# Edits to a minibinder against a Rieske (2Fe-2S) protein

The target is a Rieske (2Fe-2S) protein from the Rhizobium/Agrobacterium group, possibly one domain of it, with this sequence: MTSPLDVFVPHYTIYLNDFNNIEINAKDGRKTLAEYLVCSEDEIADGGRKVVACGEREIGIFRVKGALHAWHNMCPHRQGPICQGRIYPEVVEPVDDKGEVRTLQYNEENMHVACPWHGWEFNLETGRNAGPAKYRLHRAELAIREGQIYVVL

The starting design is an 88-residue minibinder: SRLRKILEEIIREYRKSPHDVDYDEILKKYGPTKDDLKFLLRELGKELKFPNFTEESLDRFMEEFYREYGDDYEYNELFNYFVYMLGR

Co-folded model of the target and the binder:
């Protein structure tokens, strides 16, 4: 048996207990979901994050422009821990009338997270790669109940 | 068959370095169908004895992945999410 994913964890990961346990063997064969209570929604400041372990999954929860976005802690390039990455504004390459790149600029409307392994950047709102838009982070679902954040898996 | 040889290459590269397999490079000129890809994922999960692999979890993975990504994805995305979701 091959090992599970490599255990490189450069930041604190908070392990959560299953808050609700919905049976997988529903009559229609549909997957049942588990919910994991994380924290009060005001505990994650704008530009901040919280990385949590929900069973065998690690989820990064980021606040961007007031809204929460949750992503699986797995970079699709080589499985690096994307949610442990540094956050940067989008780099844009303006071109002149001759099609030449001049001075790099930053678009602070689009905040990205960069994978610590190979520096691949992904938009925190859409999950799309900053280069060719062919790679995407896998979104995790959140529920907010009475001001509390739950990860739904 | 060509599909079996591709499977053997994927397994060989995975055992060398699980995080350095380039599925796009391995598959770029083969043109696998969705059924081919499901076969490769199934056999990979079986050969590597992925702890969360079952036929049911594979079916669910395929359904969810294709619902999210449609036909617009890279093979590295497909295989790396499979390994992440079922290989832990």
């Amino acid at each position: 048996m091959t090992s599970p994913l490599d255990v490189f964890v450069p930041h604190y990961t908070i392990y959560l207990n299953d808050f609700n346990n919905i049976e997988i063997n529903a009559k229609d064969g549909r997957k049942t979901l588990a919910e994991y209570l994380v924290c009060s929604e005001d505990e994650i400041a704008d530009g901040g994050r919280k990385v949590v372990a929900c069973g065998e999954r690690e989820i990064g929860i980021f606040r961007v422009k007031g809204a929460l976005h949750a992503w699986h802690n797995m970079c699709p390039h080589r499985q690096g821990p994307i949610c442990q990455g540094r956050i940067y504004p989008e780099v844009v390459e303006p071109v002149d009338d001759k099609g030449e790149v001049r001075t790099l600029q930053y678009n602070e409307e689009n905040m990205h997270v960069a994978c610590p392994w190979h520096g691949w950047e992904f938009n925190l709102e859409t999950g799309r790669n900053a280069g060719p838009a062919k790679y995407r982070l896998h979104r995790a679902e959140l529920a907010i109940r009475e001001g509390q954040i739950y990860v739904v898996l | 068959s060509r599909l079996r040889k591709i499977l053997e290459e994927i397994i060989r590269e995975y055992r060398k370095s699980p995080h350095d397999v380039d599925y796009d490079e391995i598959l770029k000129k083969y043109g696998p169908t969705k059924d081919d890809l499901k076969f490769l994922l199934r056999e990979l999960g079986k050969e590597l004895k992925f702890p969360n692999f079952t036929e049911e979890s594979l079916d669910r993975f395929m359904e969810e992945f294709y619902r999210e990504y449609g036909d617009d994805y890279e093979y590295n995305e497909l295989f790396n999410y499979f390994v992440y979701m079922l290989g832990r």

The structures and outcomes here are computed rather than measured, with every effect on binding taken from a prediction model's assessment of the interface.

The site consists mostly of target loops, including the stretches from M74 to Q79 and from K134 to H138, along with strand residues R57, E58 and H72. The binder meets it chiefly through helix 5, which presents N76, E77, N80, Y81 and Y84. The preceding loop supplies D72 and E74, and an earlier loop places binder H19 and D22 near target R78. Each candidate is made from the working design, the best so far, and compared with it.

## Helix 5 beside target R136 and H138

The first candidate changes E to Q at position 77, in helix 5. In the starting design, E77 rests against target Y135, hydrogen bonds to the backbone of target R136 and forms a salt bridge with that arginine. Computed binding goes up, and Q77 enters the working design.

The glutamine keeps the backbone hydrogen bond and now lies against target P76. Binder D72 picks up salt bridges with target R128 and R136, while binder N80 loses contact with target M74. A neutral amide probably suits this spot because it can donate a hydrogen bond and costs less to shield from water than a carboxylate.

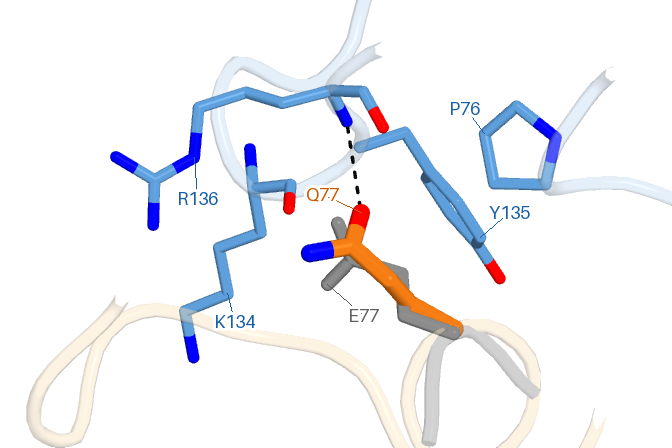
E to Q at position 77, with the old side chain in gray, the new one in orange and target P76, K134, Y135 and R136 in blue. In every panel, a dashed line is a polar contact in that particular model; the discussion ignores those that don't recur across predictions.

One helical turn along, the edit is Y to W at position 81. Binder Y81 contacts target M74, P76 and H138 and hydrogen bonds to the target backbone at R136 and H138. By the model, this candidate is more likely to bind, so W81 is carried forward with Q77.

The tryptophan gives up those hydrogen bonds and sits among target H72, M74 and H138. Elsewhere, binder Y84 gains a backbone hydrogen bond to target R57, and binder R88 gains a hydrogen bond to target Q79. The broader ring may cover this patch well enough to outweigh the lost polar contacts.

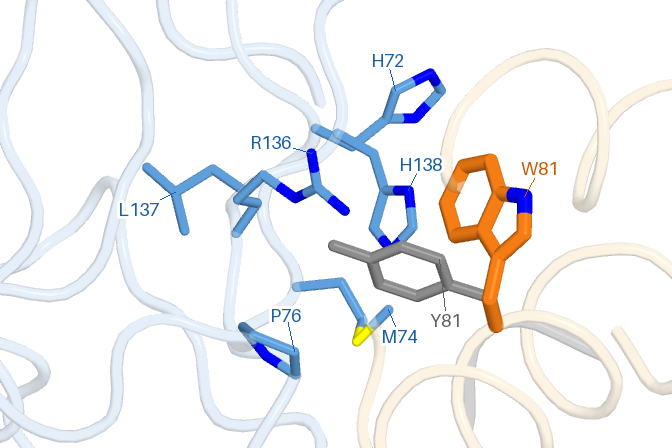
Y to W at position 81, with target H72, M74, P76, R136, L137 and H138.

## Binder loops facing target Y135 and R78

The loop before helix 5 receives the edit E to F at position 74, where the glutamate lies along target K134 and Y135. Computed binding goes down, and E74 stays.

F74 touches the same residues, but other contacts shift. Binder Q77 leaves target P76 for Y135 and the backbone of K134, and hydrogen bonds disappear between binder Y69 and target H138 and between the binder Y84 backbone and target R57. The cost may come from this rearrangement or from removing a negative charge beside a lysine.

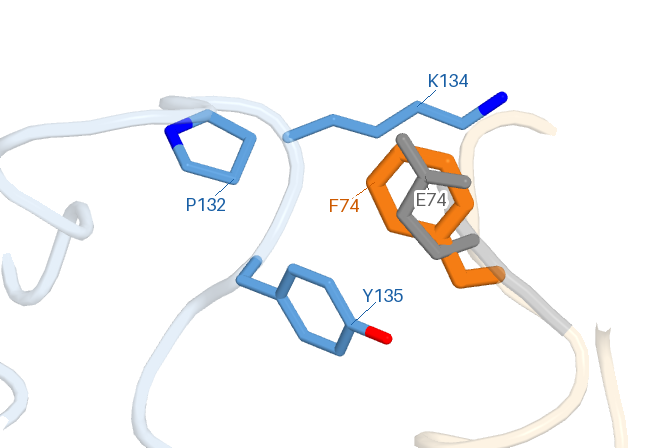
E to F at position 74, with target P132, K134 and Y135.

Another candidate changes D to I at position 22, a loop residue that forms a salt bridge with target R78. Computed binding drops sharply, and the working design keeps D22.

The isoleucine hardly reaches the arginine, and binder N76 also loses its hydrogen bond to target Y135. The likeliest cause is the missing charge pair, which a hydrocarbon side chain cannot replace.

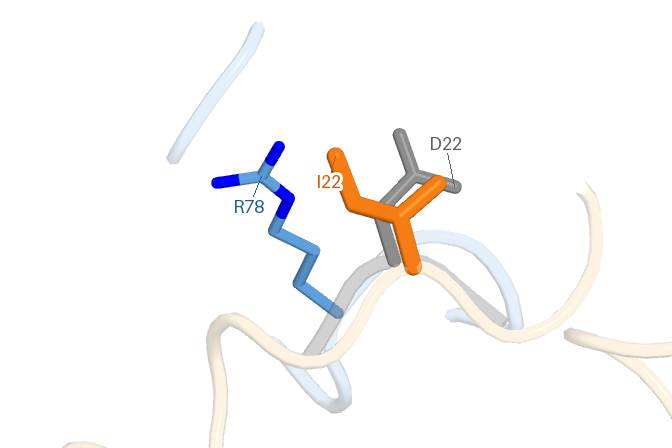
D to I at position 22, with target R78.

## The contact face of helix 5

The edit Q to N at position 77 shortens a side chain that touches target P76 and hydrogen bonds to target H138 and the R136 backbone. Computed binding is essentially unchanged, and Q77 remains.

N77 reproduces these contacts and also touches target Y135. Binder N80 regains target M74, while the binder Y84 backbone loses its bond to target R57. The amide group appears to serve at either length.

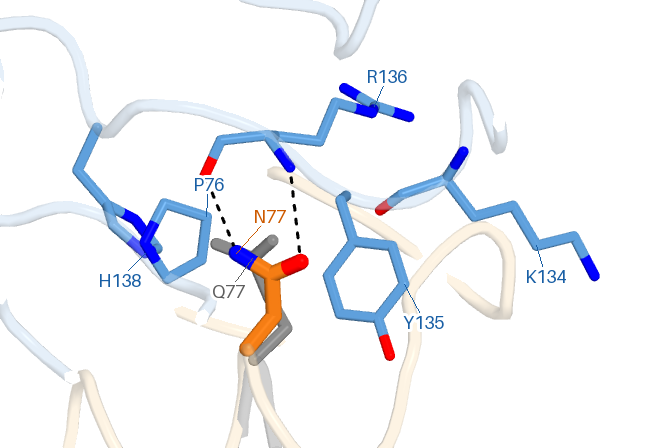
Q to N at position 77, with target P76, K134, Y135, R136 and H138.

Next is W to F at position 81, where the tryptophan spans target H72, M74 and H138. The model finds this candidate less likely to bind, and W81 is retained.

Phenylalanine still meets target M74 and H138 but misses H72, and the backbone bond from binder Y84 to target R57 is lost. Tyrosine also lacks the H72 contact, which suggests that tryptophan's advantage over the smaller rings lies in its reach.

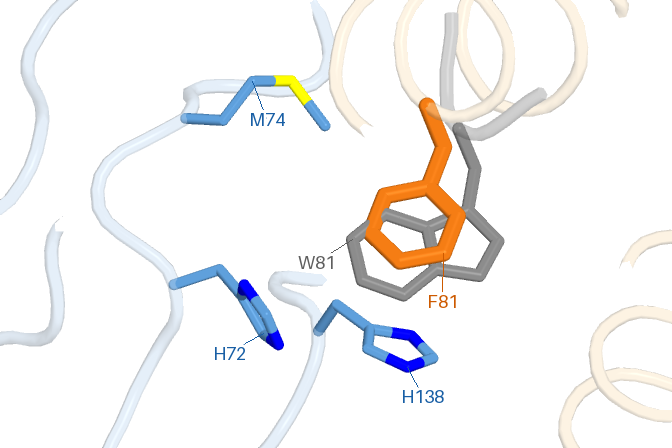
W to F at position 81, with target H72, M74 and H138.

The edit Q to D at position 77 replaces the amide that contacts target P76, H138 and the R136 backbone. Computed binding falls steeply, and the working design is left as it is.

The model cannot place this candidate reliably, so its contacts cannot be interpreted. Still, each acid tried here fares worse than the amide of matching length. Negative charge seems unwelcome at this position despite the nearby arginine.

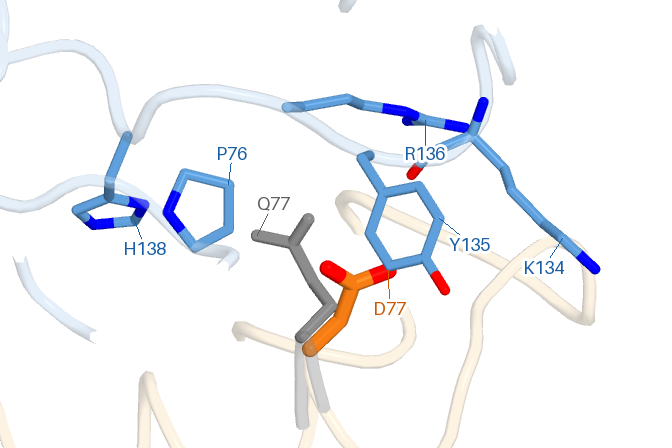
Q to D at position 77, with target P76, K134, Y135, R136 and H138.

Farther along the helix comes Y to V at position 84. Binder Y84 lies against target R57, H72 and M74, hydrogen bonds to H72 and bonds through its backbone to R57. The candidate is far less likely to bind, by the model, and Y84 stays.

Valine touches only target M74 and Q79. The short, branched side chain probably cannot span the distance to the target's strand residues, and it is also a poor helix former.

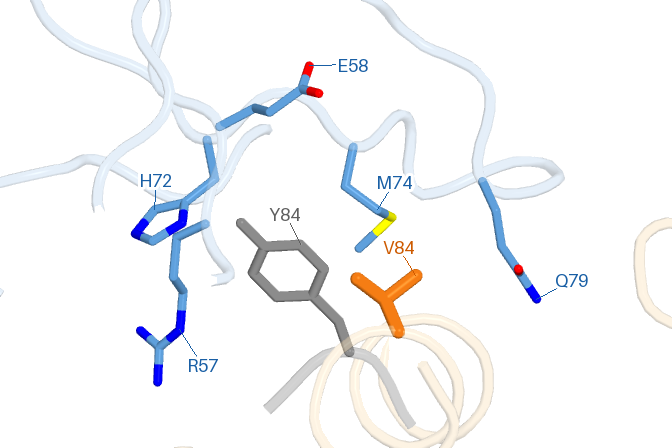
Y to V at position 84, with target R57, E58, H72, M74 and Q79.

## The loop before helix 5

The edit E to D at position 74 keeps the charge of the side chain resting on target K134 and Y135 and shortens it by one carbon. Computed binding goes down by a large margin, so E74 is kept.

D74 touches and hydrogen bonds to target Y135 but no longer contacts K134. Binder D24 and N76 lose their hydrogen bonds to Y135, and binder Y69 loses its bond to target H138, although the binder E68 backbone gains one to target R136. The shorter acid may engage the tyrosine at the expense of its other partners. Charge alone does not seem to be enough here.

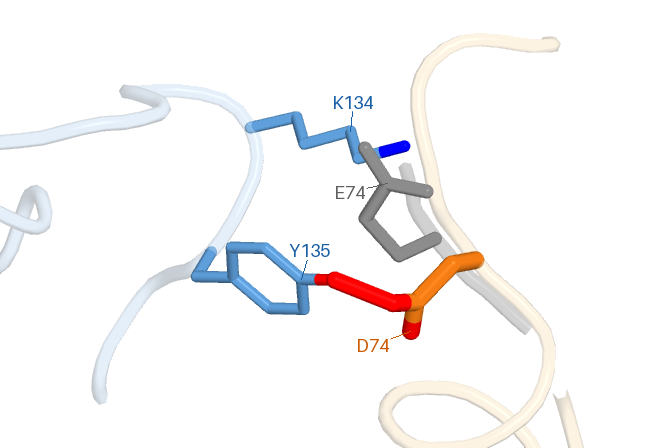
E to D at position 74, with target K134 and Y135.

In the same loop, a candidate changes D to Q at position 72. Binder D72 forms salt bridges with target R128 and R136, and its backbone hydrogen bonds to R136. Computed binding holds about level, and D72 remains in the working design.

Q72 keeps only the backbone bond. These salt bridges apparently add little net benefit, perhaps because water competes for the charged groups, in contrast to the pairing at binder position 22.

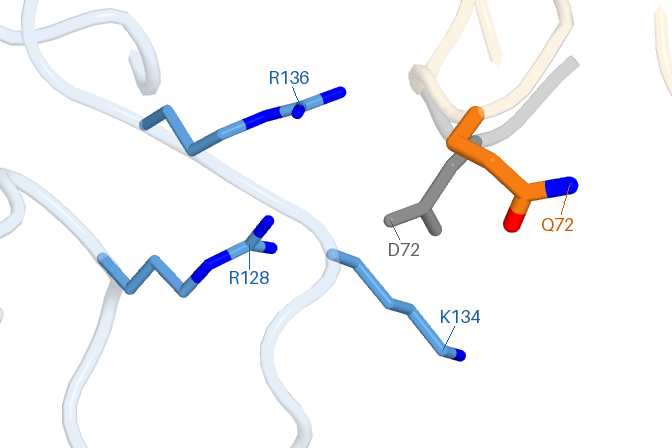
D to Q at position 72, with target R128, K134 and R136.

## Helix 5 against the target strands

The edit Y to W at position 84 enlarges the ring that contacts target R57, H72 and M74 and hydrogen bonds to H72. Computed binding goes down, and the tyrosine is retained.

W84 lies on target N73 and M74, without the R57 and H72 contacts, and binder R88 loses its hydrogen bond to target Q79. The larger ring seems unable to adopt the tyrosine's placement.

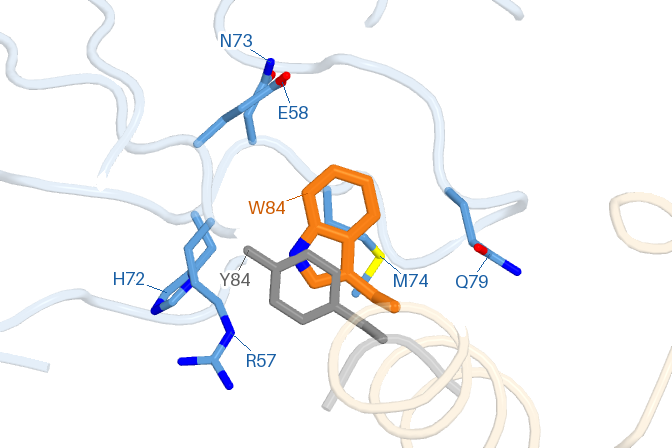
Y to W at position 84, with target R57, E58, H72, N73, M74 and Q79.

The edit Y to F at position 84 removes just the hydroxyl from the ring that sits against target R57, H72 and M74. By the model, this candidate is much less likely to bind, and Y84 again stays.

F84 contacts only target M74, and the bond from binder R88 to target Q79 is lost here too. The hydroxyl may help orient the ring. Every replacement tried at this position loses target R57 and H72, though the contacts do not explain why tryptophan costs least.

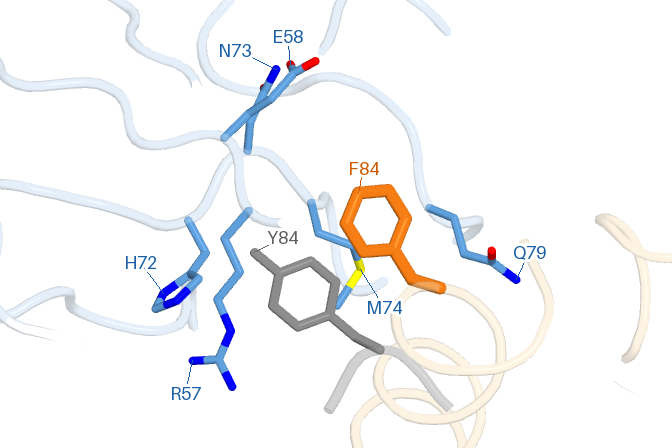
Y to F at position 84, with target R57, E58, H72, N73, M74 and Q79.

## Around target Y135 and P76

A charge reversal, E to K at position 74, alters the loop residue that lies along target K134 and Y135. Computed binding goes down sharply, and the working design keeps E74.

The lysine touches the same residues, so the contacts alone do not account for the result. Repulsion from target K134 and nearby arginines is plausible. Taken with the phenylalanine and aspartate candidates, this suggests that glutamate's charge and length both matter.

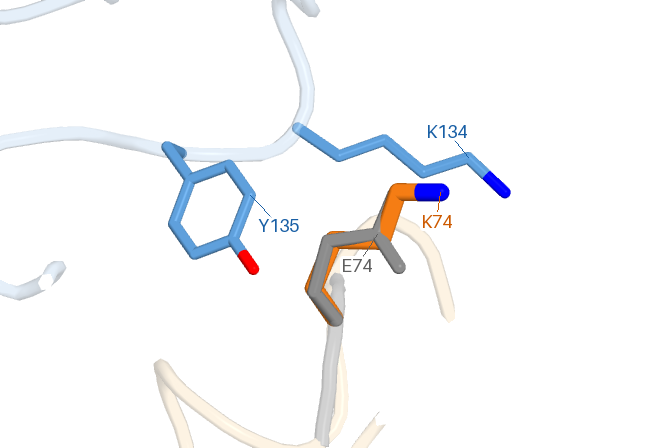
E to K at position 74, with target K134 and Y135.

Early in helix 5, the edit is N to A at position 76. Binder N76 rests on target Y135 and hydrogen bonds to it. Computed binding goes up, and A76 joins Q77 and W81 in the working design.

Alanine only grazes target P76 and Y135, and binder Y84 loses its hydrogen bond to target H72, so the contacts offer no clear reason for the gain. Alanine may stabilize the helix or avoid the cost of partly burying a polar group. The result also suggests that the placement of the Y84 ring matters more than that particular hydrogen bond.

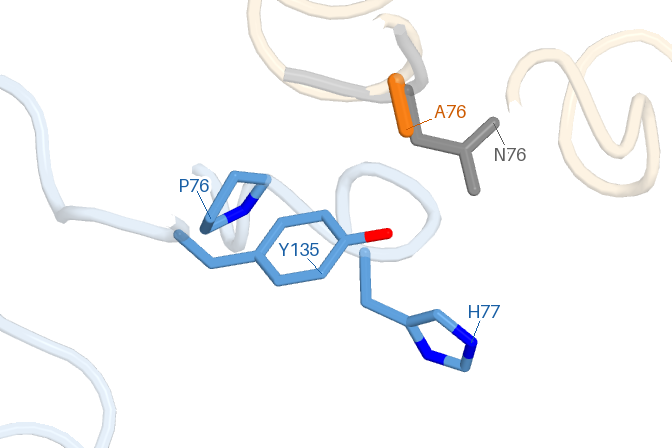
N to A at position 76, with target P76, H77 and Y135.

A turn farther on, a candidate changes N to S at position 80. Binder N80 hydrogen bonds to the backbone of target P76 and H77, and it both touches and bonds to target Q79. The model rates the candidate less likely to bind, and N80 is kept.

Serine retains the bonds to target P76 and Q79 and lies against M74, P76 and Q79, but loses the H77 backbone. Binder H19 trades packing on target Q79 for a hydrogen bond, and binder Y84 regains its bond to target H72. Meanwhile, binder D72 stops resting on target K134, and binder Q77 loses its bond to target H138. Serine is probably too short to bridge the target loop as asparagine does, although the other shifts may contribute.

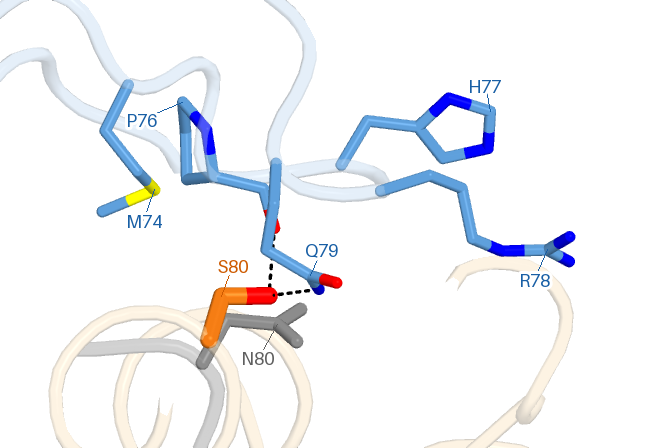
N to S at position 80, with target M74, P76, H77, R78 and Q79.

## The whole interface

The best design overall combines N to A at position 76, E to Q at position 77 and Y to W at position 81. By the model, it is far more likely to bind than the starting design, and its interface is predicted with confidence.

Its sequence is: SRLRKILEEIIREYRKSPHDVDYDEILKKYGPTKDDLKFLLRELGKELKFPNFTEESLDRFMEEFYREYGDDYEYAQLFNWFVYMLGR

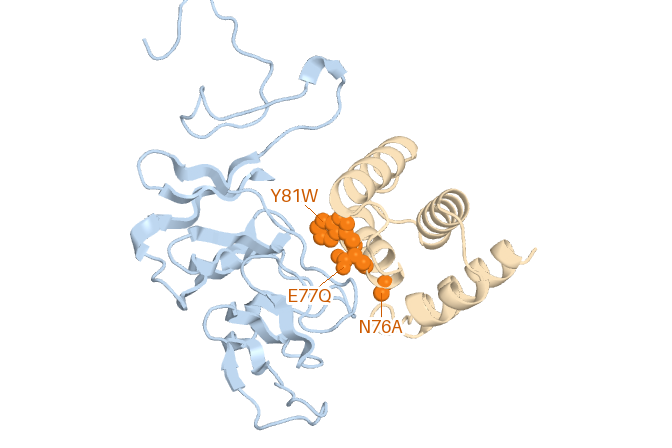
The final complex, with the target in pale blue, the binder in pale orange and the side chains that differ from the start as orange spheres.

The predictions favor an interface carried by binder helix 5 and supported by acidic loop residues. On the helix, they favor alanine over asparagine at position 76, a neutral amide (Q or N) at 77, and asparagine at 80 to engage the backbone of target P76 and H77. The aromatic positions have distinct preferences: tryptophan at 81 covers target H72, M74 and H138, while tyrosine at 84 fits against target R57, H72 and M74. In the binder loops, the predictions favor aspartate at 22 opposite target R78 and glutamate at 74 beside target K134 and Y135, whereas position 72 tolerates a neutral glutamine.

The predictions argue against an acid at binder position 77, a smaller ring at 81, serine at 80 and isoleucine at 22. They also disfavor every replacement tried for binder E74 and Y84, including the seemingly conservative aspartate at 74 and phenylalanine at 84.